Minibinder design against a DUF4157 domain-containing protein

The target is a DUF4157 domain-containing protein from Paracoccaceae.

Target sequence: MGRAAALLVLVILTACARPLSEGEAGFARALFGESIDTARMGVARDIGLLPPPPPPPAWELRRARVSPDACRRDRPRKGRRPPAAFVLGSRIHYLGEDYTADSLPLWPRYWRLPHALLLAHELTHVWQWQNRRITGYAPWKAALESWRKVDPYHYEIAPGRPFLSYGFEQQAAMVQDYVCLRLLRPADPKLDELRAVLAPALPLQRFEALFPRGR

Starting binder: MTRDELRAIADEVQRELRAAGYPNAAVRRFEQVTTPDGVRLIALDVYNANIPDEENEPEVIFARLDVLAAR

Folding the sequences together gives this model.
């Protein structure tokens, strides 16, 4: 495999992505406002070598019941499981069954819970990349962080600690948890704690207008 | 919400999905779900009408009823 063949493989890997759907882009803008450039984003399946497939004939499902623990992080994950998705630059790569042709059809009125949460997580990594001058994000830093921690998603909110001082995966987990709690558990005091951390960095007003707390 | 009101939402979702590029989408089941915090949702099971039932794994989508009522 020569250098020219390696460069050709690299180019092919970056060429096979679809744009965000209207719902996915609206979701991204609701959380990140003008700080995320959705027009530069793409979504790919696996490593992005092949065109994204059409929606499968059998829709992937989880049971519909919303449990009391839907938004909780009760335990650090252990073991070496492949992630559901990863980000390269402004492209989200979903692995296997987690890819869909549109993760958020009919957003914001209708939404799929696991897909909304996963997208919030991966959008945070795109945001970190696009704003790397202030976030310090680099793929090798994020990979090193994940390698060195038993559970890189685990966080404990410390009063006054700024959002950007948390780890890259912790930041993404915080945004994911904020979305879950805003949608399903708006009375949970953790929502207010997360909002206090996130609001100085993210323009959450648009998302909050879509999902008021009053009910 | 009454069952008739929930059915009207389900019919609208089916129409909107079909218009959005899912011509075989069929909403066959729906229910109101209440979270522990009292958030009222409608959960809708969306099937592909062109797949036999035994191979047909429905997609579940949600909406907050308070958001839908505000429109």
């Amino acid at each position: 495999m020569g250098r020219a063949a390696a460069l050709l493989v690299l180019v092919i890997l970056t060429a096979c992505a679809r744009p965000l759907s209207e719902g996915e882009a609206g979701f991204a803008r609701a959380l990140f406002g003008e700080s995320i450039d959705t027009a530069r984003m793409g979504v790919a399946r696996d490593i992005g070598l092949l065109p994204p497939p059409p929606p499968p004939p059998a829709w992937e499902l989880r049971r519909a019941r919303v449990s009391p623990d839907a938004c909780r992080r009760d335990r650090p994950r252990k073991g070496r499981r492949p992630p559901a998705a990863f980000v390269l630059g402004s492209r989200i790569h979903y692995l296997g069954e987690d890819y869909t042709a549109d993760s958020l059809p009919l957003w914001p009125r209708y939404w799929r819970l696991p897909h909304a949460l996963l997208l919030a997580h991966e959008l945070t990594h795109v945001w970190q990349w696009q704003n790397r001058r202030i976030t310090g994000y680099a793929p090798w830093k994020a990979a090193l962080e994940s390698w060195r921690k038993v559970d890189p998603y685990h966080y404990e909110i410390a009063p006054g600690r700024p959002f950007l001082s948390y780890g890259f995966e912790q930041q993404a987990a915080m945004v994911q948890d904020y979305v879950c709690l805003r949608l399903l558990r708006p009375a949970d005091p953790k929502l207010d704690e997360l909002r206090a951390v996130l609001a100085p960095a993210l323009p959450l007003q648009r998302f909050e207008a879509l999902f008021p707390r009053g009910r | 919400m009454t069952r008739d009101e929930l059915r009207a939402i389900a019919d609208e979702v089916q129409r909107e999905l079909r218009a959005a590029g899912y011509p075989n989408a069929a909403v066959r089941r729906f229910e109101q779900v209440t979270t522990p915090d009292g958030v009222r949702l409608i959960a809708l099971d969306v099937y592909n009408a062109n797949i036999p039932d035994e191979e047909n794994e429905p997609e579940v989508i949600f909406a907050r009823l308070d958001v839908l009522a505000a429109r």

All structures and binding effects described here are computed, and none has been measured.

The first design, D37K+N50D, is predicted to boost binding over the starting binder. The binder's loop residue Asp37 forms a salt bridge with the target's Arg185. Lys37 instead puts a like charge there, but makes a backbone hydrogen bond with the target's Ala187 and reaches Asp188. Binder position 50 has no steady contact in either form, while binder Arg64 gains packing against the target's Leu183. Neither substitution can be credited separately, and both enter the baseline.

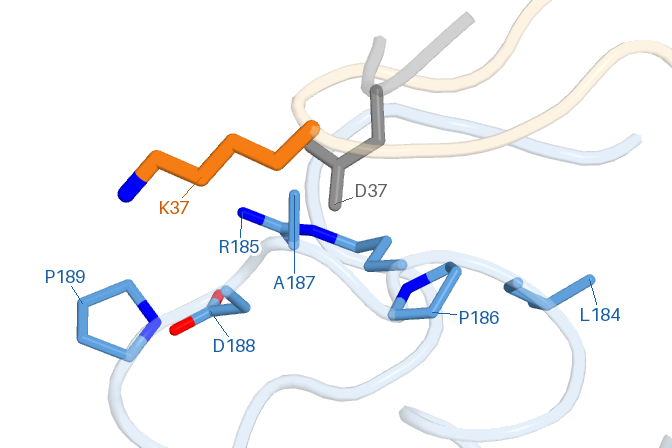
D37K near the target's Arg185, Ala187 and Asp188, with the old side chain gray, the new one orange and target residues blue. Dashes in these pictures mark polar contacts in a single prediction; the discussion ignores those that don't recur across predictions.

P36E+E59D is expected to hurt binding. In the binder's loop, Glu36 trades proline's hydrogen bond to the target's Arg185 backbone for a salt bridge with that arginine. On the third strand, Asp59 keeps the salt bridge to the target's Arg112 but loses the longer glutamate's packing against Arg112 and Trp59. Lost packing or a looser loop could be responsible, and the baseline stands.

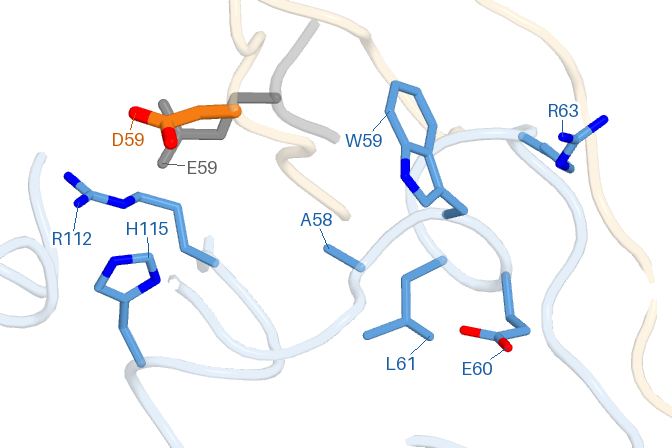
E59D with the target's Trp59 and Arg112.

With E57N+V67E, the modelled interaction gets much weaker. The binder's loop residue Glu57 only grazes the target, whereas Asn57 packs and hydrogen-bonds with the target's Ala58 and Trp59. In the second helix, Glu67 settles against the target's Pro212, placing a charge by a nonpolar patch that valine only brushed. That may be costly, but the added contacts do not themselves explain the decline. The pair is dropped.

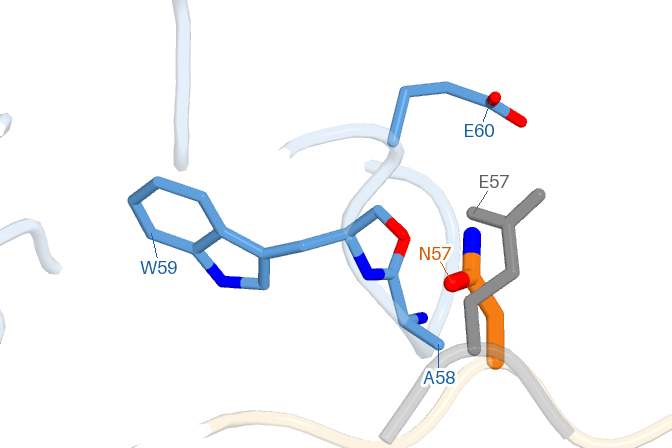
E57N by the target's Ala58, Trp59 and Glu60, with the old binder overlaid on the new pose.

A25F is predicted to diminish binding sharply and is not kept. Neither side chain at this first-strand position touches the target steadily. Elsewhere, binder Tyr22 gains a hydrogen bond to the target's Asp102, and binder Lys37 loses its packing on Ala187 and Asp188. The bulky ring may act indirectly, by disturbing the binder's own structure.

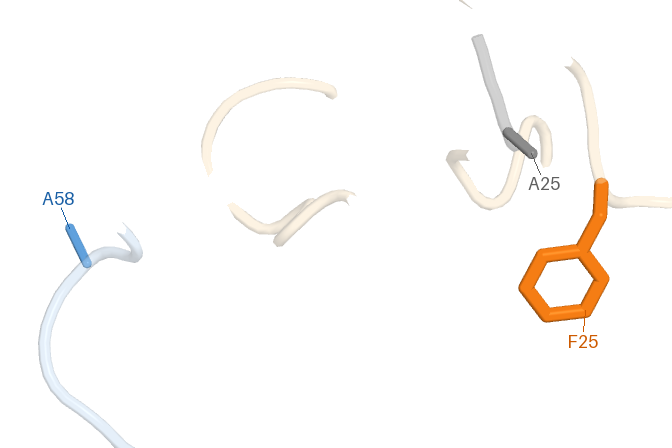
A25F with the target's Ala58.

N48D is expected to reduce affinity. Asn48, on the binder's second strand, lightly touches the target's Trp59, and Asp48 forms a hydrogen bond to the backbone of the target's Ala58. The contacts offer no clear reason for the loss, and Asn48 stays.

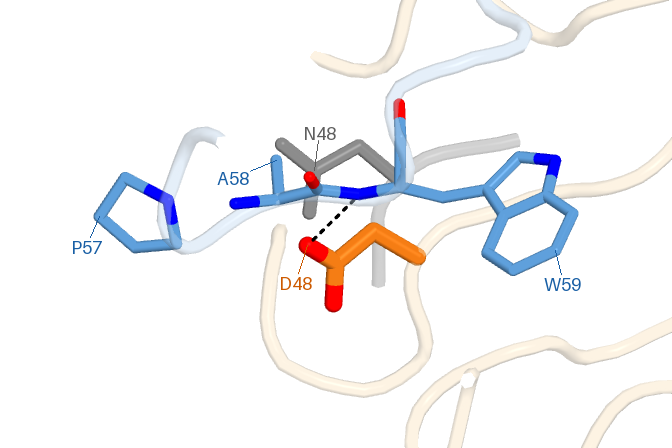
N48D beside the target's Pro57, Ala58 and Trp59.

The next design, P36G+I51F, is predicted to weaken binding. Gly36 loses proline's backbone hydrogen bond to the target's Arg185, and neighboring Lys37 comes away from the target's Asp188. Phe51, in another binder loop, makes only a glancing contact with the target's Ala58. Glycine's flexibility could unsettle the loop, although its effect cannot be separated from that of Phe51. The baseline is unchanged.

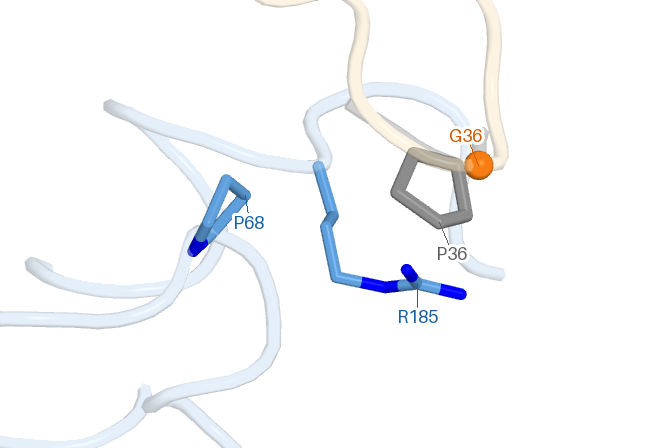
P36G with the target's Pro68 and Arg185.

E59V+D66G is expected to hurt binding badly, and the binder no longer has a reliable predicted placement. Valine cannot reproduce binder Glu59's salt bridge with the target's Arg112. Asp66 has only marginal contact with the target's Pro212 and Gly214, but glycine could destabilize the binder's second helix, where it sits. Either might cause the loss, and both are discarded.

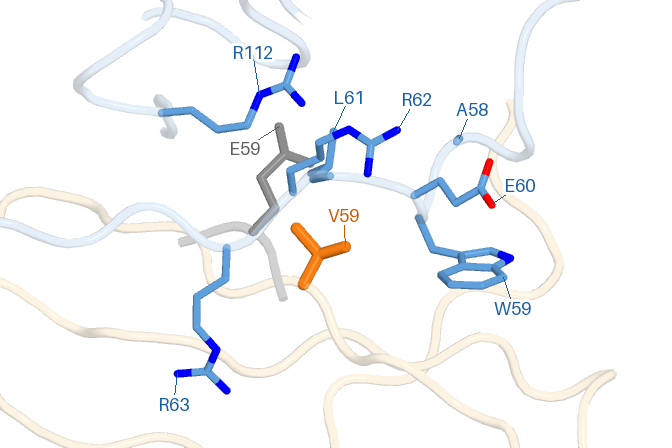
E59V with the target's Trp59, Arg63 and Arg112.

L68P makes the modelled interaction far weaker. Leu68, in the binder's second helix, rests on the target's Tyr110, while Pro68 just brushes Arg109. The pose shifts: binder Glu16 and Leu17 leave the target's Leu106, and binder Thr35 loses its hydrogen bond to Leu184, though other contacts form. Proline probably both distorts the helix and removes useful hydrophobic packing. Leu68 is retained.

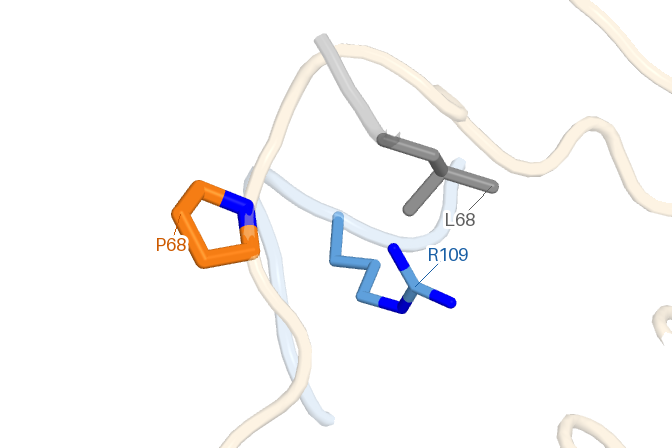
L68P near the target's Arg109, with the old binder overlaid on the new pose.

R64L is predicted to diminish binding severely, leaving the binder's position uncertain. From the third strand, Arg64 hydrogen-bonds to the backbone of the target's Arg182 and Pro212 and lies against Leu183 and Phe211. Leucine is shorter and has no side-chain hydrogen bond donors, so it probably cannot tie these two target segments to the binder. Arg64 remains.

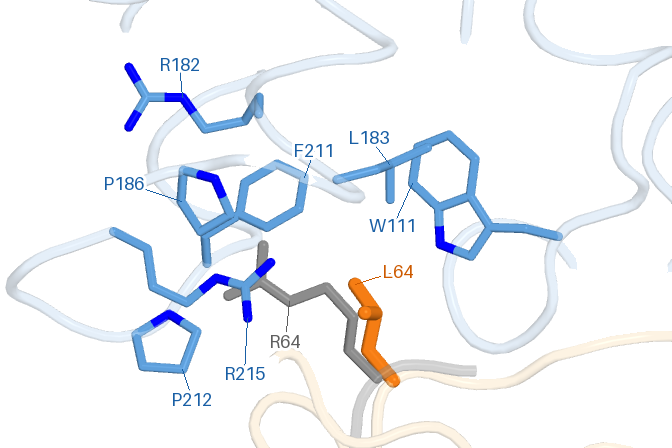
R64L among the target's Arg182, Leu183, Phe211 and Pro212.

E12G+V46I is expected to reduce affinity and is set aside. Gly12 removes a salt bridge to the target's Arg109 and puts a poor helix former in the binder's first helix. Second-strand position 46 has no steady target contact either way, and binder Phe62 loses touch with the target's Val66. Gly12 is a plausible cause, but it is not tested alone.

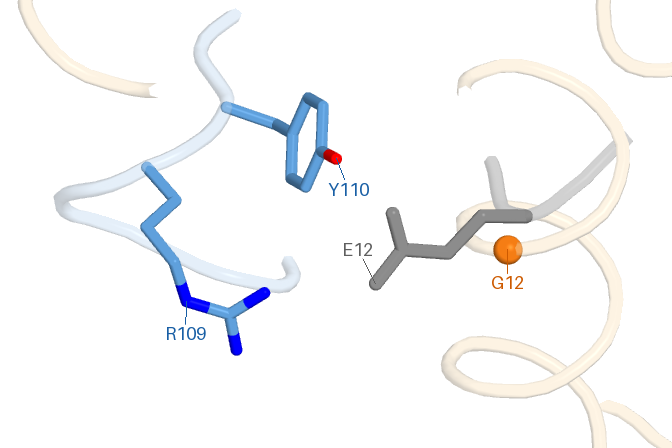
E12G next to the target's Arg109 and Tyr110.

I51Y leaves predicted binding about the same. The binder's loop residue Ile51 has no steady partner, while Tyr51 packs against and hydrogen-bonds to the target's Glu60. A contact at this edge may gain little over contact with water. The baseline keeps Ile51.

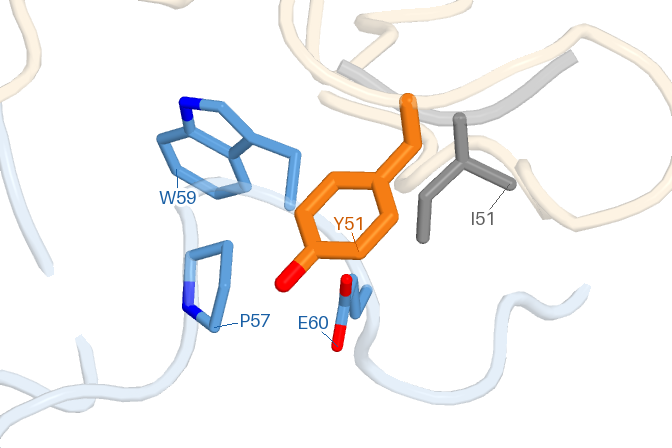
I51Y with the target's Pro57, Trp59 and Glu60.

V13F is predicted to strengthen binding. Val13, in the binder's first helix, contacts the target's Tyr110, and the larger Phe13 spans both Tyr110 and Leu106. Binder Leu44 also comes to rest on Tyr110, although Lys37 loses contact with the target's Asp188. Fuller coverage of this hydrophobic patch likely explains the gain, and Phe13 joins the baseline.

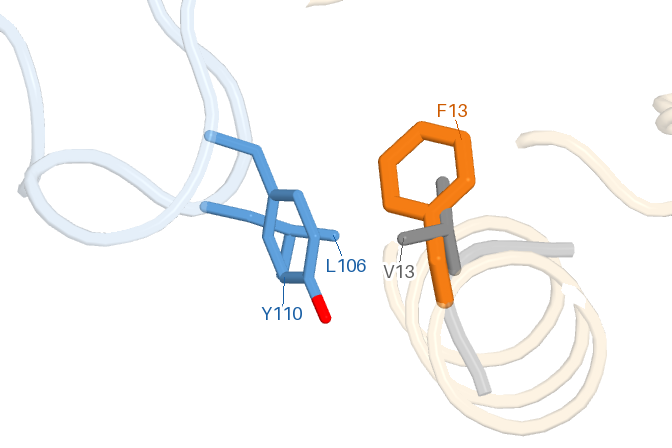
V13F against the target's Leu106 and Tyr110.

With A63L, the modelled interaction weakens greatly and no dependable binding pose emerges. Ala63, on the binder's third strand, sits against the same target Tyr110. There seems to be room for a methyl group but not for leucine, which could push the strand away from the target. Ala63 is kept.

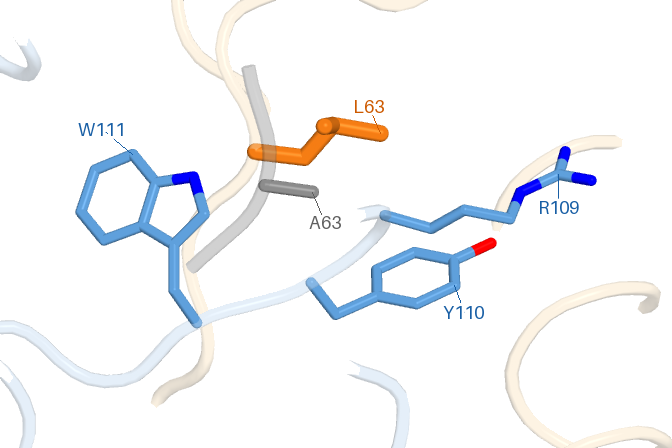
A63L with the target's Arg109, Tyr110 and Trp111.

K37D, a return to the starting residue, has little effect on predicted affinity. Asp37 restores the salt bridge with the target's Arg185 and packing on Arg185 and Pro186. Binder Pro36 also packs on Arg185, while binder Arg64 loses contact with the target's Leu183. The loop appears to accept either charge, which hints that the first design's gain owes something to N50D, though the background now differs. Lys37 stays in the baseline.

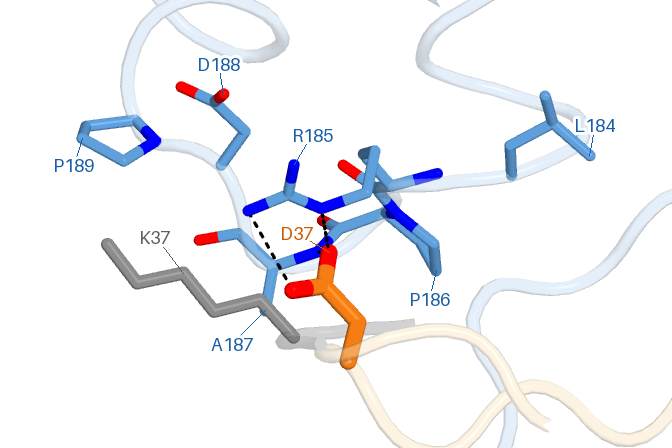
K37D beside the target's Arg185, Pro186 and Ala187.

K37D+F62L is expected to enhance affinity. Asp37 again pairs with the target's Arg185 and now hydrogen-bonds to the backbone of both Ala187 and Asp188. On the third strand, Leu62 preserves the backbone hydrogen bond and packing with the target's Trp111 but gives up phenylalanine's contacts with Val66 and Leu113. Binder Arg64 exchanges packing on the target's Leu183 for a hydrogen bond to its backbone. Because K37D alone is neutral, F62L probably drives the gain, perhaps by letting the strand seat more comfortably. Both substitutions are carried forward.

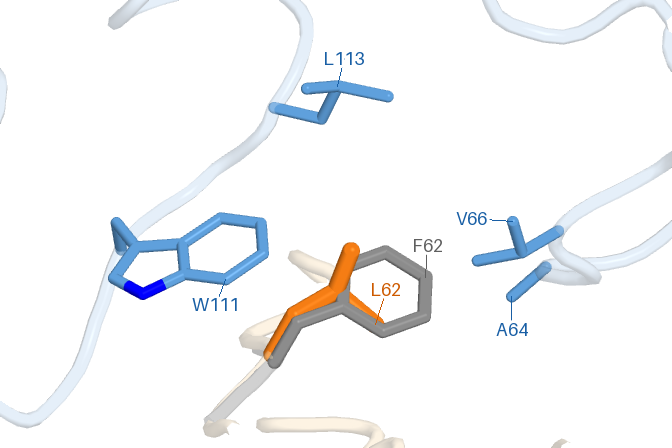
F62L among the target's Val66, Trp111 and Leu113.

I61T makes no appreciable difference to modelled binding. Ile61, on the binder's third strand, packs against the target's Tyr110 and Arg112, and Thr61 against Tyr110 and Trp111. Both are beta-branched and suit a strand, which may explain the tolerance. The baseline keeps isoleucine.

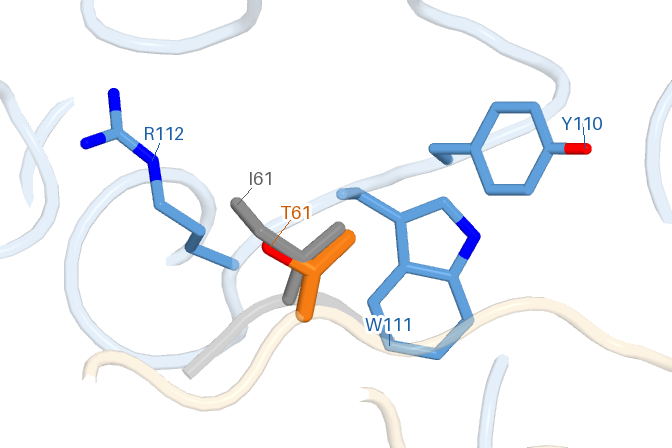
I61T with the target's Tyr110, Trp111 and Arg112.

R29K+P36R is predicted neither to help nor to hurt. Lys29, on the binder's first strand, removes a close like-charge encounter with the target's Arg63. Arg36 creates one with the target's Arg185, still packing against it but losing contact with Pro68. The effects may cancel or may both be small, and neither substitution is adopted.

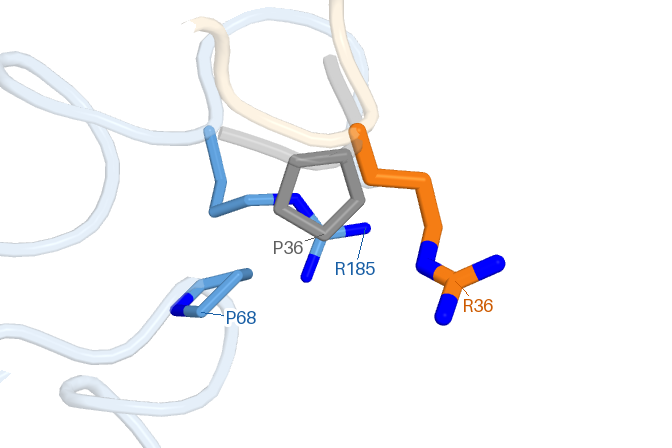
P36R near the target's Pro68 and Arg185.

The best design overall is V13F+N50D+F62L, with position 37 back at its original aspartate. It is predicted to bind much more strongly than the starting binder, and its interface is modelled with confidence.

Final binder: MTRDELRAIADEFQRELRAAGYPNAAVRRFEQVTTPDGVRLIALDVYNADIPDEENEPEVILARLDVLAAR

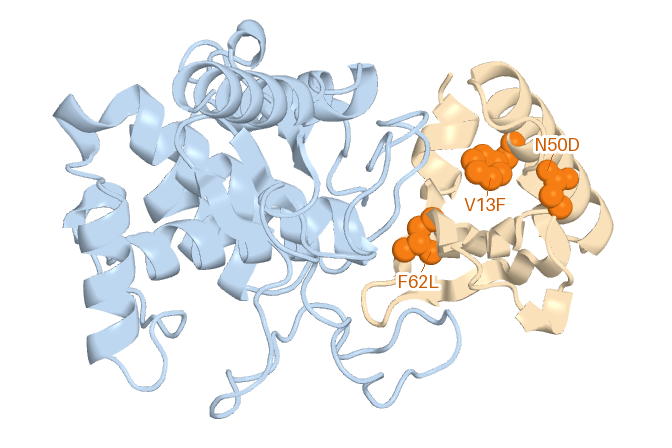
The final complex, with the target pale blue, the binder pale orange and side chains that differ from the start as orange spheres.

The predictions favor a binder that covers the target's Leu106 and Tyr110 with hydrophobic side chains sized to fit: an aromatic ring at binder position 13, a small alanine at 63 and leucine at 68, with Leu17 and Leu44 alongside. They also favor a third strand that pairs its backbone with the target's Trp111, carrying leucine rather than phenylalanine at 62 and either isoleucine or threonine at 61. Binder position 64 appears to need arginine's reach and hydrogen bonds to the target backbone at Arg182, Leu183 and Pro212.

Around this core, the predictions support keeping binder Glu59 opposite the target's Arg112 and binder Glu12 and Glu16 near Arg109, although none is changed on its own. The binder loop facing the target's Arg185 to Asp188 tolerates either charge at 37, and no design replacing Pro36 is predicted to do better. Asp50 belongs to the best design, but its contribution is unresolved. The changes to avoid are bulk at 25 or 63, leucine at 64, proline at 68 and probably glycine in the helices. Extra contacts with the target's Ala58 to Glu60 bring no predicted benefit in any design that makes them.